Nanobody substitutions against a peptidyl-prolyl cis-trans isomerase

A lone arginine stands among a run of acidic side chains on one helix of our target, a eukaryotic peptidyl-prolyl cis-trans isomerase. That helix and the neighbouring loops and strands form the site for a 120-residue nanobody.

Target sequence: MSEVRASHLLVKHQGSRRPASWRDPEGAVITKRSKAAALDELEAYREQIESGAVTFADLAAKVSDCSSAKHGGDLGFFGPGKMQKAFEDGAFALQVGEMSGVIDSDSGVHIILRTA

Starting nanobody: QVQLVESGGALVQPGGSLRLSCAASGRSIIPYTMRWYRQAPGKEREWVAYINNRKPYTLYEDSVKGRFTISRDDARNTVYLQMNSLKPEDTAVYYCAAVRFTPTEKTAYWGQGTQVTVSS

In silico complex, binder last:
Amino acid sequence: MSEVRASHLLVKHQGSRRPASWRDPEGAVITKRSKAAALDELEAYREQIESGAVTFADLAAKVSDCSSAKHGGDLGFFGPGKMQKAFEDGAFALQVGEMSGVIDSDSGVHIILRTA
Amino acid sequence: QVQLVESGGALVQPGGSLRLSCAASGRSIIPYTMRWYRQAPGKEREWVAYINNRKPYTLYEDSVKGRFTISRDDARNTVYLQMNSLKPEDTAVYYCAAVRFTPTEKTAYWGQGTQVTVSS
């Protein structure tokens, strides 16, 4: 059994399991955001990070719909069976330092950075 | 500067299959996220499928998962949508789109659409 360490940036949308977050506690924005719009937001964030305009951690702290935003998106170490399957598969497919494409889970859409 | 032309739309019986093509010209589609959308009469356009060049490569709207497959052939500058187990609810005009983000802007190009009709 192996573990990985990863950070993520989550954009929720109207179809998310819990369509609210710390930055939108009543879901006023999230319940009106289509999945297609969330994909667009996440793609734009990914390009900002890849260009070097912002670090993954700094952007996740500002815009991620997950509470891990307070730690720059860091989820710490986790092994198989701890995360939703789509997220697990996305994270374990990365090399250290690699950032994923878009991951679709019940929580919303993510990008993942594997840090260890 | 990217021109997209969809083809392959047809009338098909429920349970049938179709393959749509989206031929691109002007520029390579490699740097673009390629997408399929559809619009049924009287409804808003909805996203169907998404393919890019980063893992995982493909995403699908829930109602088409397991039935539709998006793929790309970069050498032919073409994107495909294989549609299996078609239902009357899949009846729509299907549009191909090429979308690219830079740090400062979003660029999107759209095709004119191809009609898919699923009917007895």

The arginine is target R46, and its acidic neighbours are D40, E43, E47 and E50. Numbering runs sequentially along each chain and follows no antibody scheme. Every structure and outcome here is a computational prediction, with no assay behind it. We compare each candidate with the baseline, the best design up to that point.

1. Binder T33 in CDR1 grazes target E43, and binder T102 in CDR3 grazes target E47. Is the T33S/T102H candidate going to bind worse than the start? Prediction: No, better. S33 hydrogen-bonds to target E43, which also gains a salt bridge from binder R35 and a hydrogen bond from binder N52. H102 makes no lasting contact. The richer network around E43 may explain the gain, though neither substitution is tested alone. Both enter the baseline.

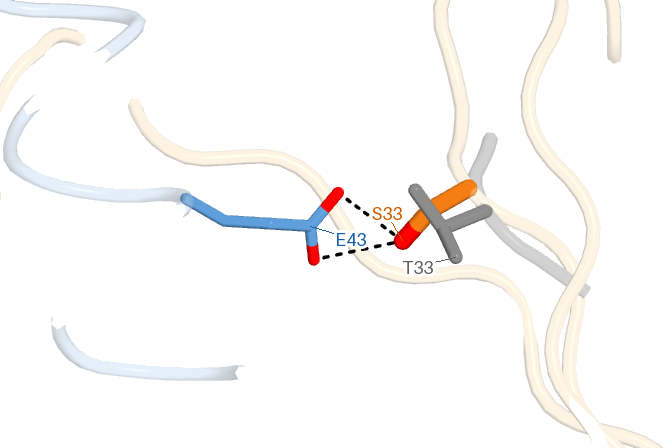
T33S beside target E43, with the old side chain gray, the new one orange and the target residue blue. Dashes in these pictures mark polar contacts in a single prediction; the text counts only contacts that most of the models share.

2. In CDR2, binder K55 shares a backbone hydrogen bond with target G101, while binder P56 rests on target G101, V102 and I103. Is K55Y/P56G a poorer binder than the baseline? Prediction: Yes, a far poorer one. Y55 hydrogen-bonds to target E98, G56 has no stable contact, and binder N52 loses its bond to target E43. Together the substitutions probably loosen the loop's hold around G101.

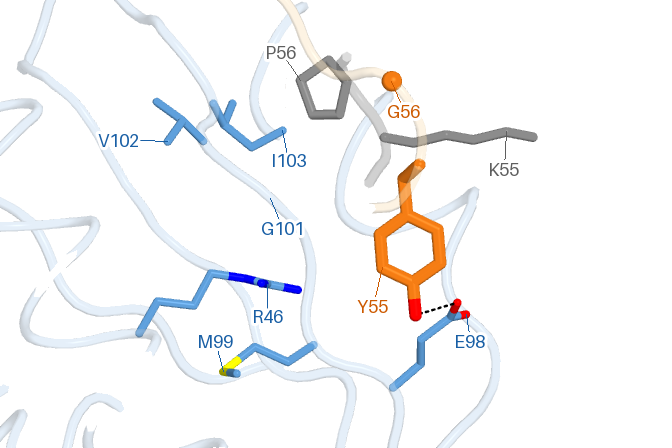
K55Y/P56G with target R46, E98, G101, V102 and I103.

3. Binder R54 in CDR2 lies against target R46 and forms a salt bridge with E50. Binder F101 in CDR3 covers target D40, E43, A44 and E47. What happens to binding with R54K/F101P? Prediction: It likely falls sharply. The candidate cannot be placed reliably on the target, so we have no contacts to read. Proline removes an aromatic ring and constrains the backbone, a plausible cost, but K54 may contribute too.

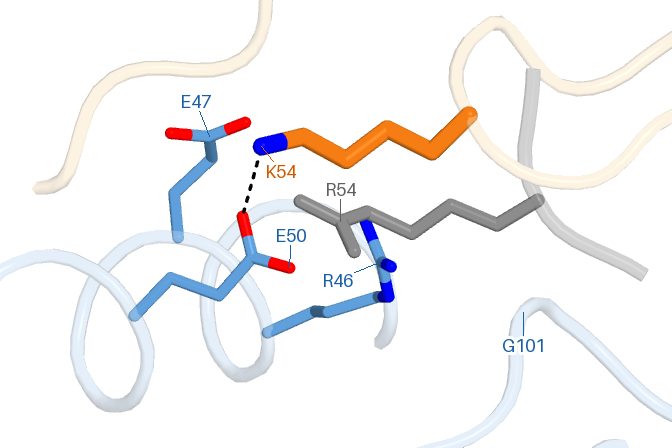
R54K with target R46, E47, E50 and G101.

4. Imagine changing only binder F101, the ring lying across that helix, by F101N. How would affinity compare? Prediction: Lower than the baseline's. N101 touches only target A44, and binder K106 loses its salt bridge to target D40. Even acidic side chains have carbon stems, and a broad ring presumably covers these better than a small amide does.

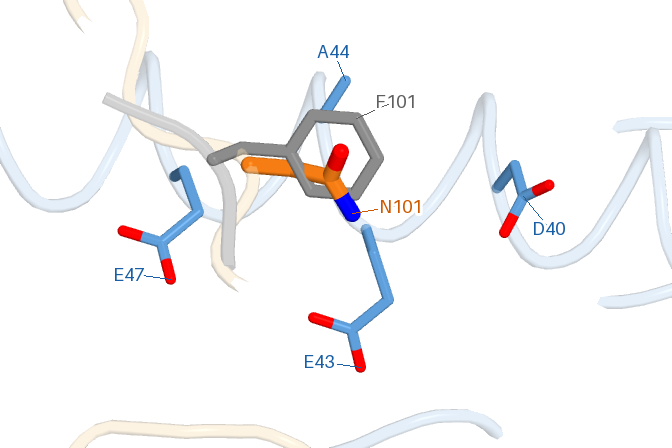
F101N with target D40, E43, A44 and E47.

5. Binder N52 in CDR2 hydrogen-bonds to target E43. Is the N52D candidate going to bind worse? Prediction: No, better. D52 forms a salt bridge with target R46, despite sitting near the like charge of E43. Binder Y50 also gains packing on target V102, and binder Y60 a backbone hydrogen bond to target K35. Pairing with the arginine appears to outweigh the repulsion. N52D joins the baseline.

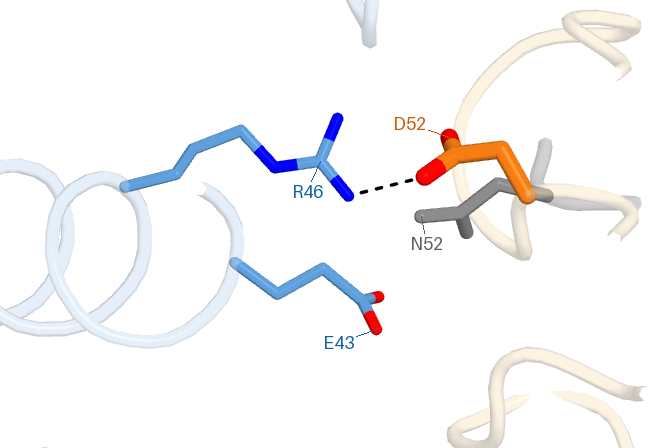
N52D with target E43 and R46.

6. Binder D52 now pairs with target R46, and binder Y57, also in CDR2, lies over target S100, G101 and I103. Is D52K/Y57S a poorer binder than the baseline? Prediction: Yes, by a wide margin. K52 brings positive charge against R46, and binder R54 loses its contacts with target R46 and E50. S57 touches G101 and hydrogen-bonds to the backbone of target V102. Charge reversal and the missing ring could both be responsible.

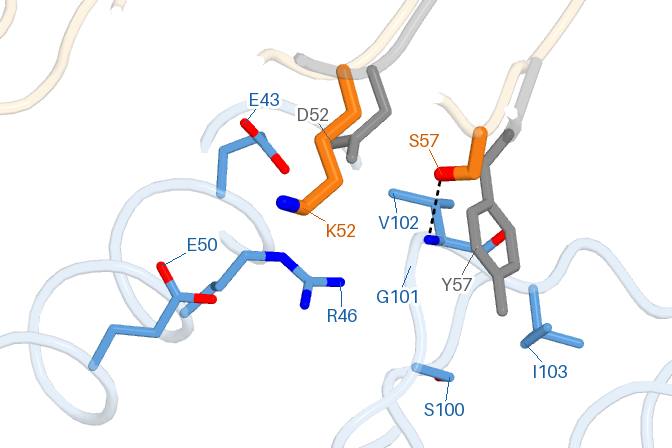
D52K/Y57S with target E43, R46, E50 and S100 through I103.

7. Binder R35 in CDR1 forms salt bridges with target D40 and E43. What happens to binding with R35K? Prediction: It likely stays put. The lysine keeps both bridges, although binder Y50 loses its hydrogen bond to E43. Arginine's particular shape seems unnecessary here. With no clear gain, the baseline retains R35.

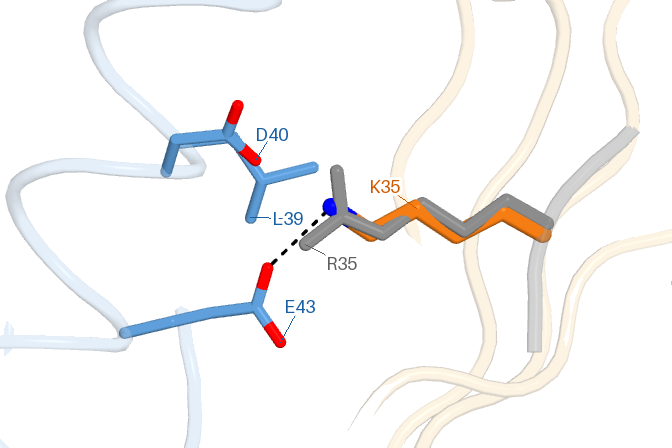
R35K with target L39, D40 and E43.

8. Binder Y50 in CDR2 nestles against target L39, E43 and V102 and hydrogen-bonds to E43. Picture a candidate differing only by Y50R: how would its affinity compare? Prediction: Much lower. R50 makes a salt bridge with E43 but gives up L39 and V102, and binder D52 loses its bridge to target R46. A complementary charge apparently cannot replace a ring that serves both nonpolar and polar neighbours.

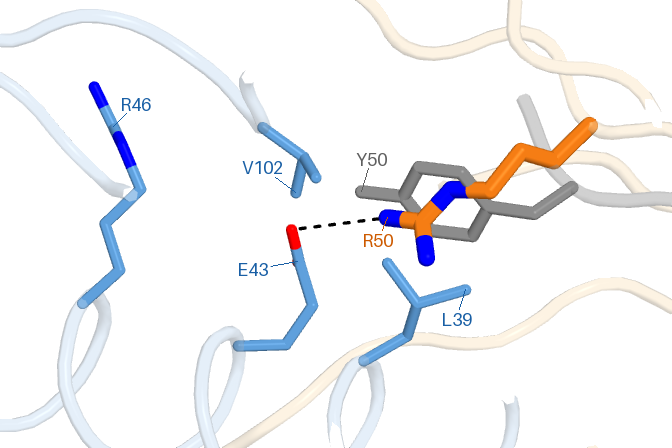
Y50R with target L39, E43, R46 and V102.

9. In the current baseline, binder K55 forms a salt bridge with target E98, while binder R100 in CDR3 has no regular partner on the target. Is K55I/R100L going to bind worse? Prediction: Yes, far worse. No dependable arrangement of the complex emerges. Isoleucine cannot maintain the bridge, which may matter, but an effect of L100 on the shape of CDR3 is also possible.

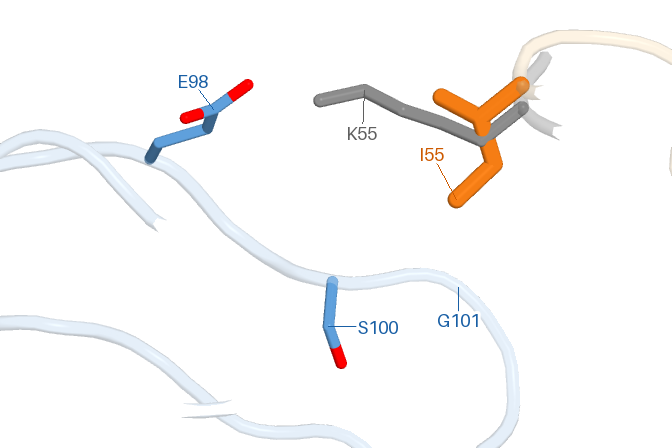
K55I with target E98, S100 and G101.

10. Return to binder D52, paired with target R46, and binder Y57, lying on target S100, G101 and I103. Is D52N/Y57W a poorer binder than the baseline? Prediction: Yes, much poorer. W57 keeps those neighbours and also reaches target G90 and L94, while N52 touches G101 and makes no salt bridge. Undoing N52D probably accounts for some of the drop, and the larger ring's extra contacts do not rescue the pair.

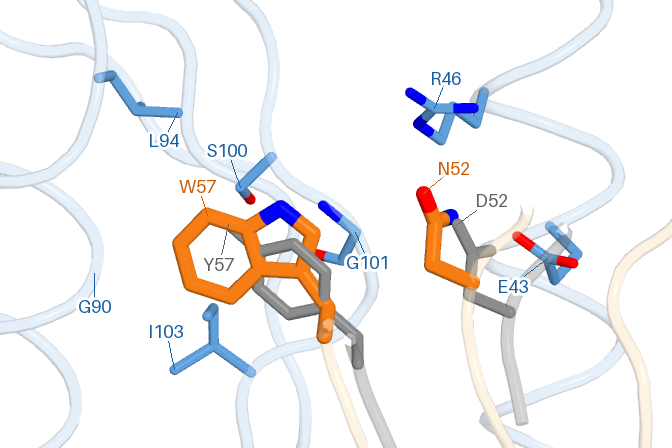
D52N/Y57W with target E43, R46, G90, L94, S100, G101 and I103.

11. Binder R35 and, from CDR3, K106 both form salt bridges with target D40, and R35 also pairs with target E43. What happens to binding with R35I/K106H? Prediction: It likely drops steeply. The modelled placement is too uncertain to supply contacts. Removing both positive partners of D40 at once is a possible cause, but we cannot divide the cost between the substitutions.

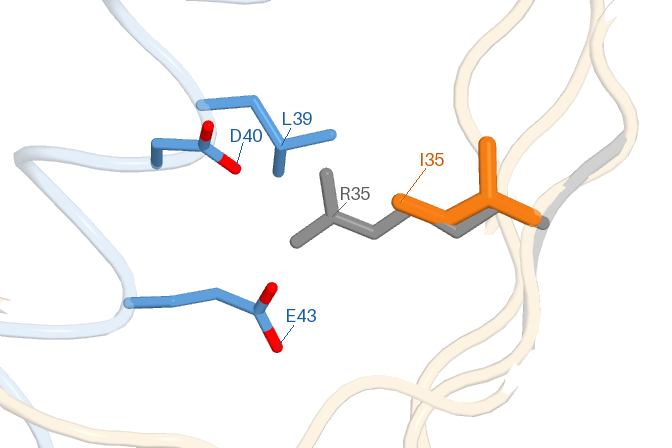
R35I, laid onto the baseline's pose, with target L39, D40 and E43.

12. Binder Y50 contacts target L39, E43 and V102, and binder K55 pairs with target E98. Suppose we make Y50I/K55V: how would affinity compare? Prediction: Far below the baseline's. There is no trustworthy bound structure to inspect. These branched hydrocarbons offer no ring, hydroxyl or charge, so CDR2 may be losing two footholds together.

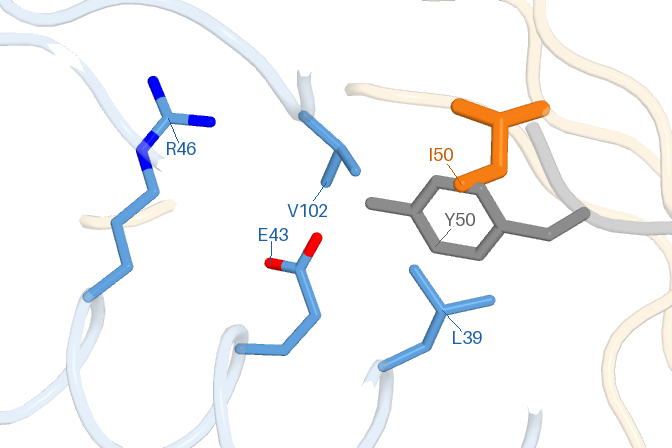
Y50I with target L39, E43, R46 and V102.

13. Consider binder R35 alone again, with its bridges to target D40 and E43. Is R35H going to bind worse? Prediction: No, about equally. H35 makes neither bridge and only brushes target L39. This suggests that the bridges from position 35 are dispensable, at least while binder K106 is there to pair with D40. The baseline is unchanged.

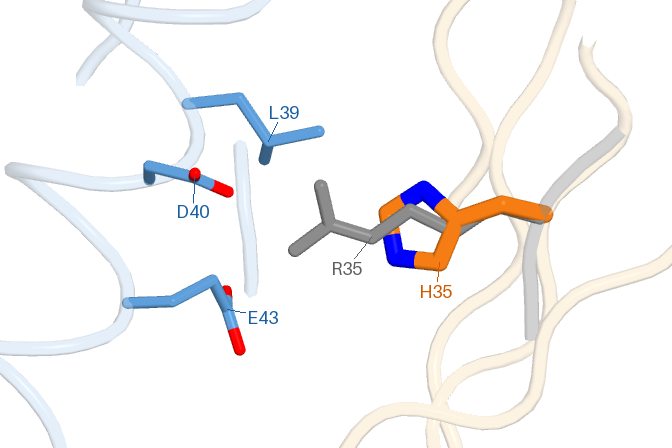
R35H with target L39, D40 and E43.

14. Binder F101 spreads over target D40, E43, A44 and E47. Is F101D a poorer binder than the baseline? Prediction: Yes, far poorer. D101 retains only A44, and the bridge from binder K106 to D40 disappears, just as with asparagine. Aspartate also puts a negative charge among acids, which probably compounds the lost packing.

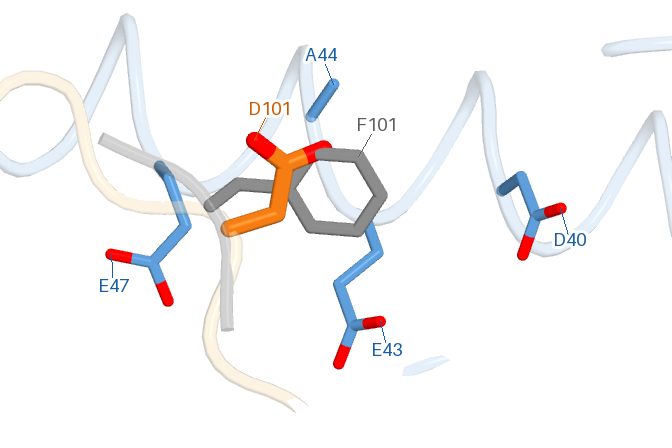
F101D with target D40, E43, A44 and E47.

15. Binder R35 pairs with target D40 and E43, while binder Y57 covers target S100, G101 and I103. What happens to binding with R35N/Y57F? Prediction: It likely goes down a long way. The complex has no convincing geometry, so contacts cannot explain the result. Position 35 tolerates lysine and histidine, but that does not tell us whether asparagine, the missing tyrosine hydroxyl or their combination is responsible.

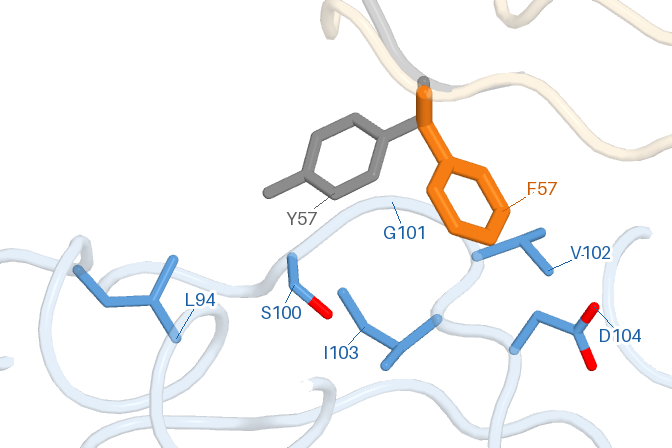
Y57F, laid onto the baseline's pose, with target L94 and S100 through D104.

16. Imagine replacing two binder rings, Y57 by target G101 and F101 on the acidic helix, to give Y57L/F101W. How would affinity compare? Prediction: Much lower. W101 keeps phenylalanine's neighbours, while L57 touches target G101 and V102 but leaves S100 and I103. Binder framework residues Y60 and D62 both lose their links to target K35. The pair may shift how the whole nanobody sits.

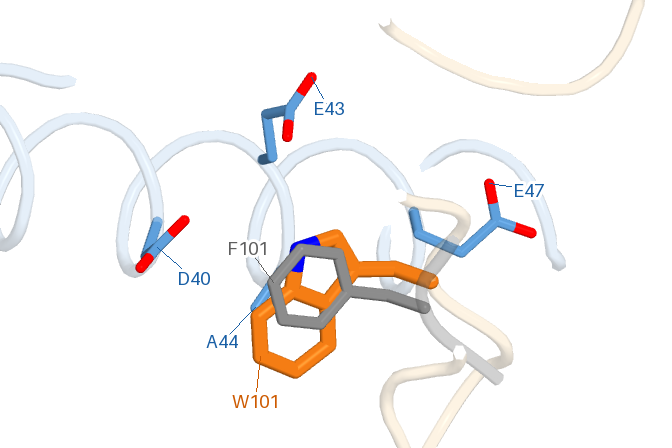
F101W with target D40, E43, A44 and E47.

17. Binder P31 in CDR1 makes no persistent target contact, and binder K55 pairs with target E98. Is P31G/K55I going to bind worse? Prediction: Yes, much worse. G31 also has no lasting partner, I55 merely skims target G101, and binder Y60 and D62 again let go of target K35. The lost E98 bridge is a reasonable suspect, though glycine could also loosen CDR1.

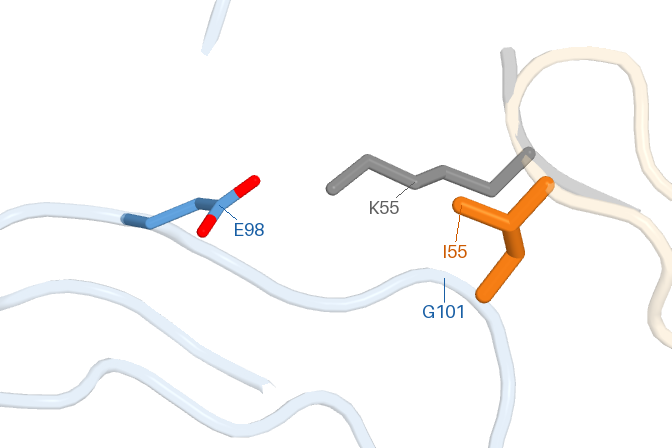
K55I with target E98 and G101.

18. Binder R54 leans on target R46 and E50, forming a salt bridge with the latter, and binder K106 pairs with target D40. Is R54K/K106N a poorer binder than the baseline? Prediction: Yes, poorer. K54 preserves the E50 bridge but leaves R46, and N106 holds no stable contact. The cost could come from the missing D40 bridge, the lost packing between arginines, or both.

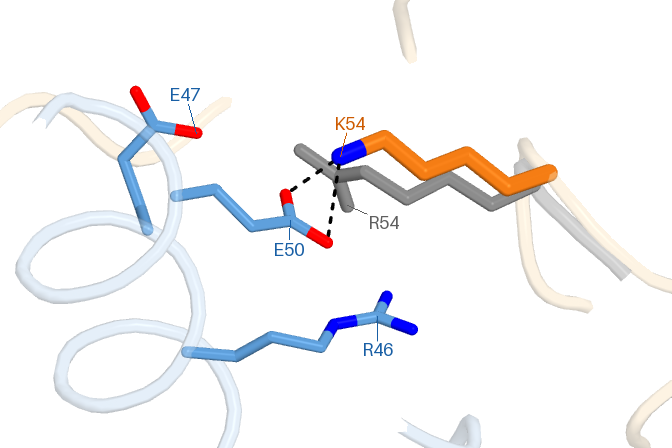
R54K with target R46, E47 and E50.

19. In this baseline, neither binder P56 in CDR2 nor H102 in CDR3 touches the target consistently. What happens to binding with P56G/H102T? Prediction: It likely goes up. G56 still has no regular partner, and the restored T102 grazes target E47. Binder Y57 adds packing on target V102, while binder S33 loses its bond to target E43. Glycine may let Y57 settle, but neither substitution is isolated. Recall that P56G in candidate 2 comes with K55Y and removes a proline that does contact the target. Here both substitutions are kept.

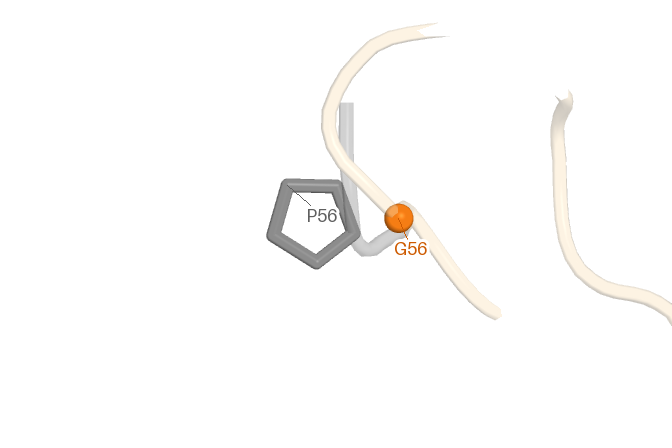
P56G, with no target residue close enough to be drawn.

Candidate 19 is the best design overall, predicted to bind far better than the start and with a confidently modelled interface. It carries T33S/N52D/P56G, position 102 having returned to threonine.

Final nanobody: QVQLVESGGALVQPGGSLRLSCAASGRSIIPYSMRWYRQAPGKEREWVAYIDNRKGYTLYEDSVKGRFTISRDDARNTVYLQMNSLKPEDTAVYYCAAVRFTPTEKTAYWGQGTQVTVSS

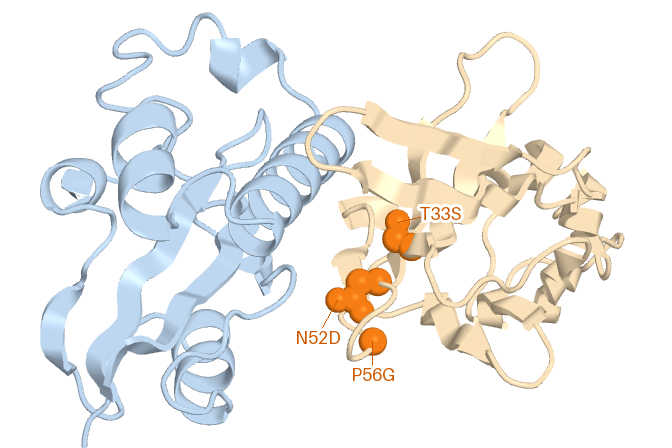
The whole final complex, with the target pale blue, the binder pale orange and the side chains that differ from the start as orange spheres.

So what does this target want? The predictions favor aromatic packing surrounded by well-placed charges. Single substitutions argue most directly for binder F101 across the acidic helix and binder Y50 against target L39, E43 and V102. Tyrosine also seems preferred at binder position 57, over target S100 through I103, although every replacement there comes with a second substitution. Binder W47 and L59 add packing around target K35 and L39, while binder D62 and K65 pair with target K35 and D104 respectively, but these positions are untested.

Among the charges, the predictions favor aspartate at binder position 52 near target R46, though the bridge it forms on introduction is not among the final design's main contacts. On the weaker evidence of paired substitutions, they also favor keeping binder R54, K55 and K106 opposite target E50, E98 and D40. Binder position 35 accepts arginine, lysine or histidine, and the small residues at 33 and 56 have support only in combinations.

The predictions discourage trading the ring at binder position 50 for arginine, or the ring at 101 for a small polar residue, especially an acid. They also caution, less directly, against a positive charge at 52, an uncharged residue at 55, and removing both partners of target D40 together.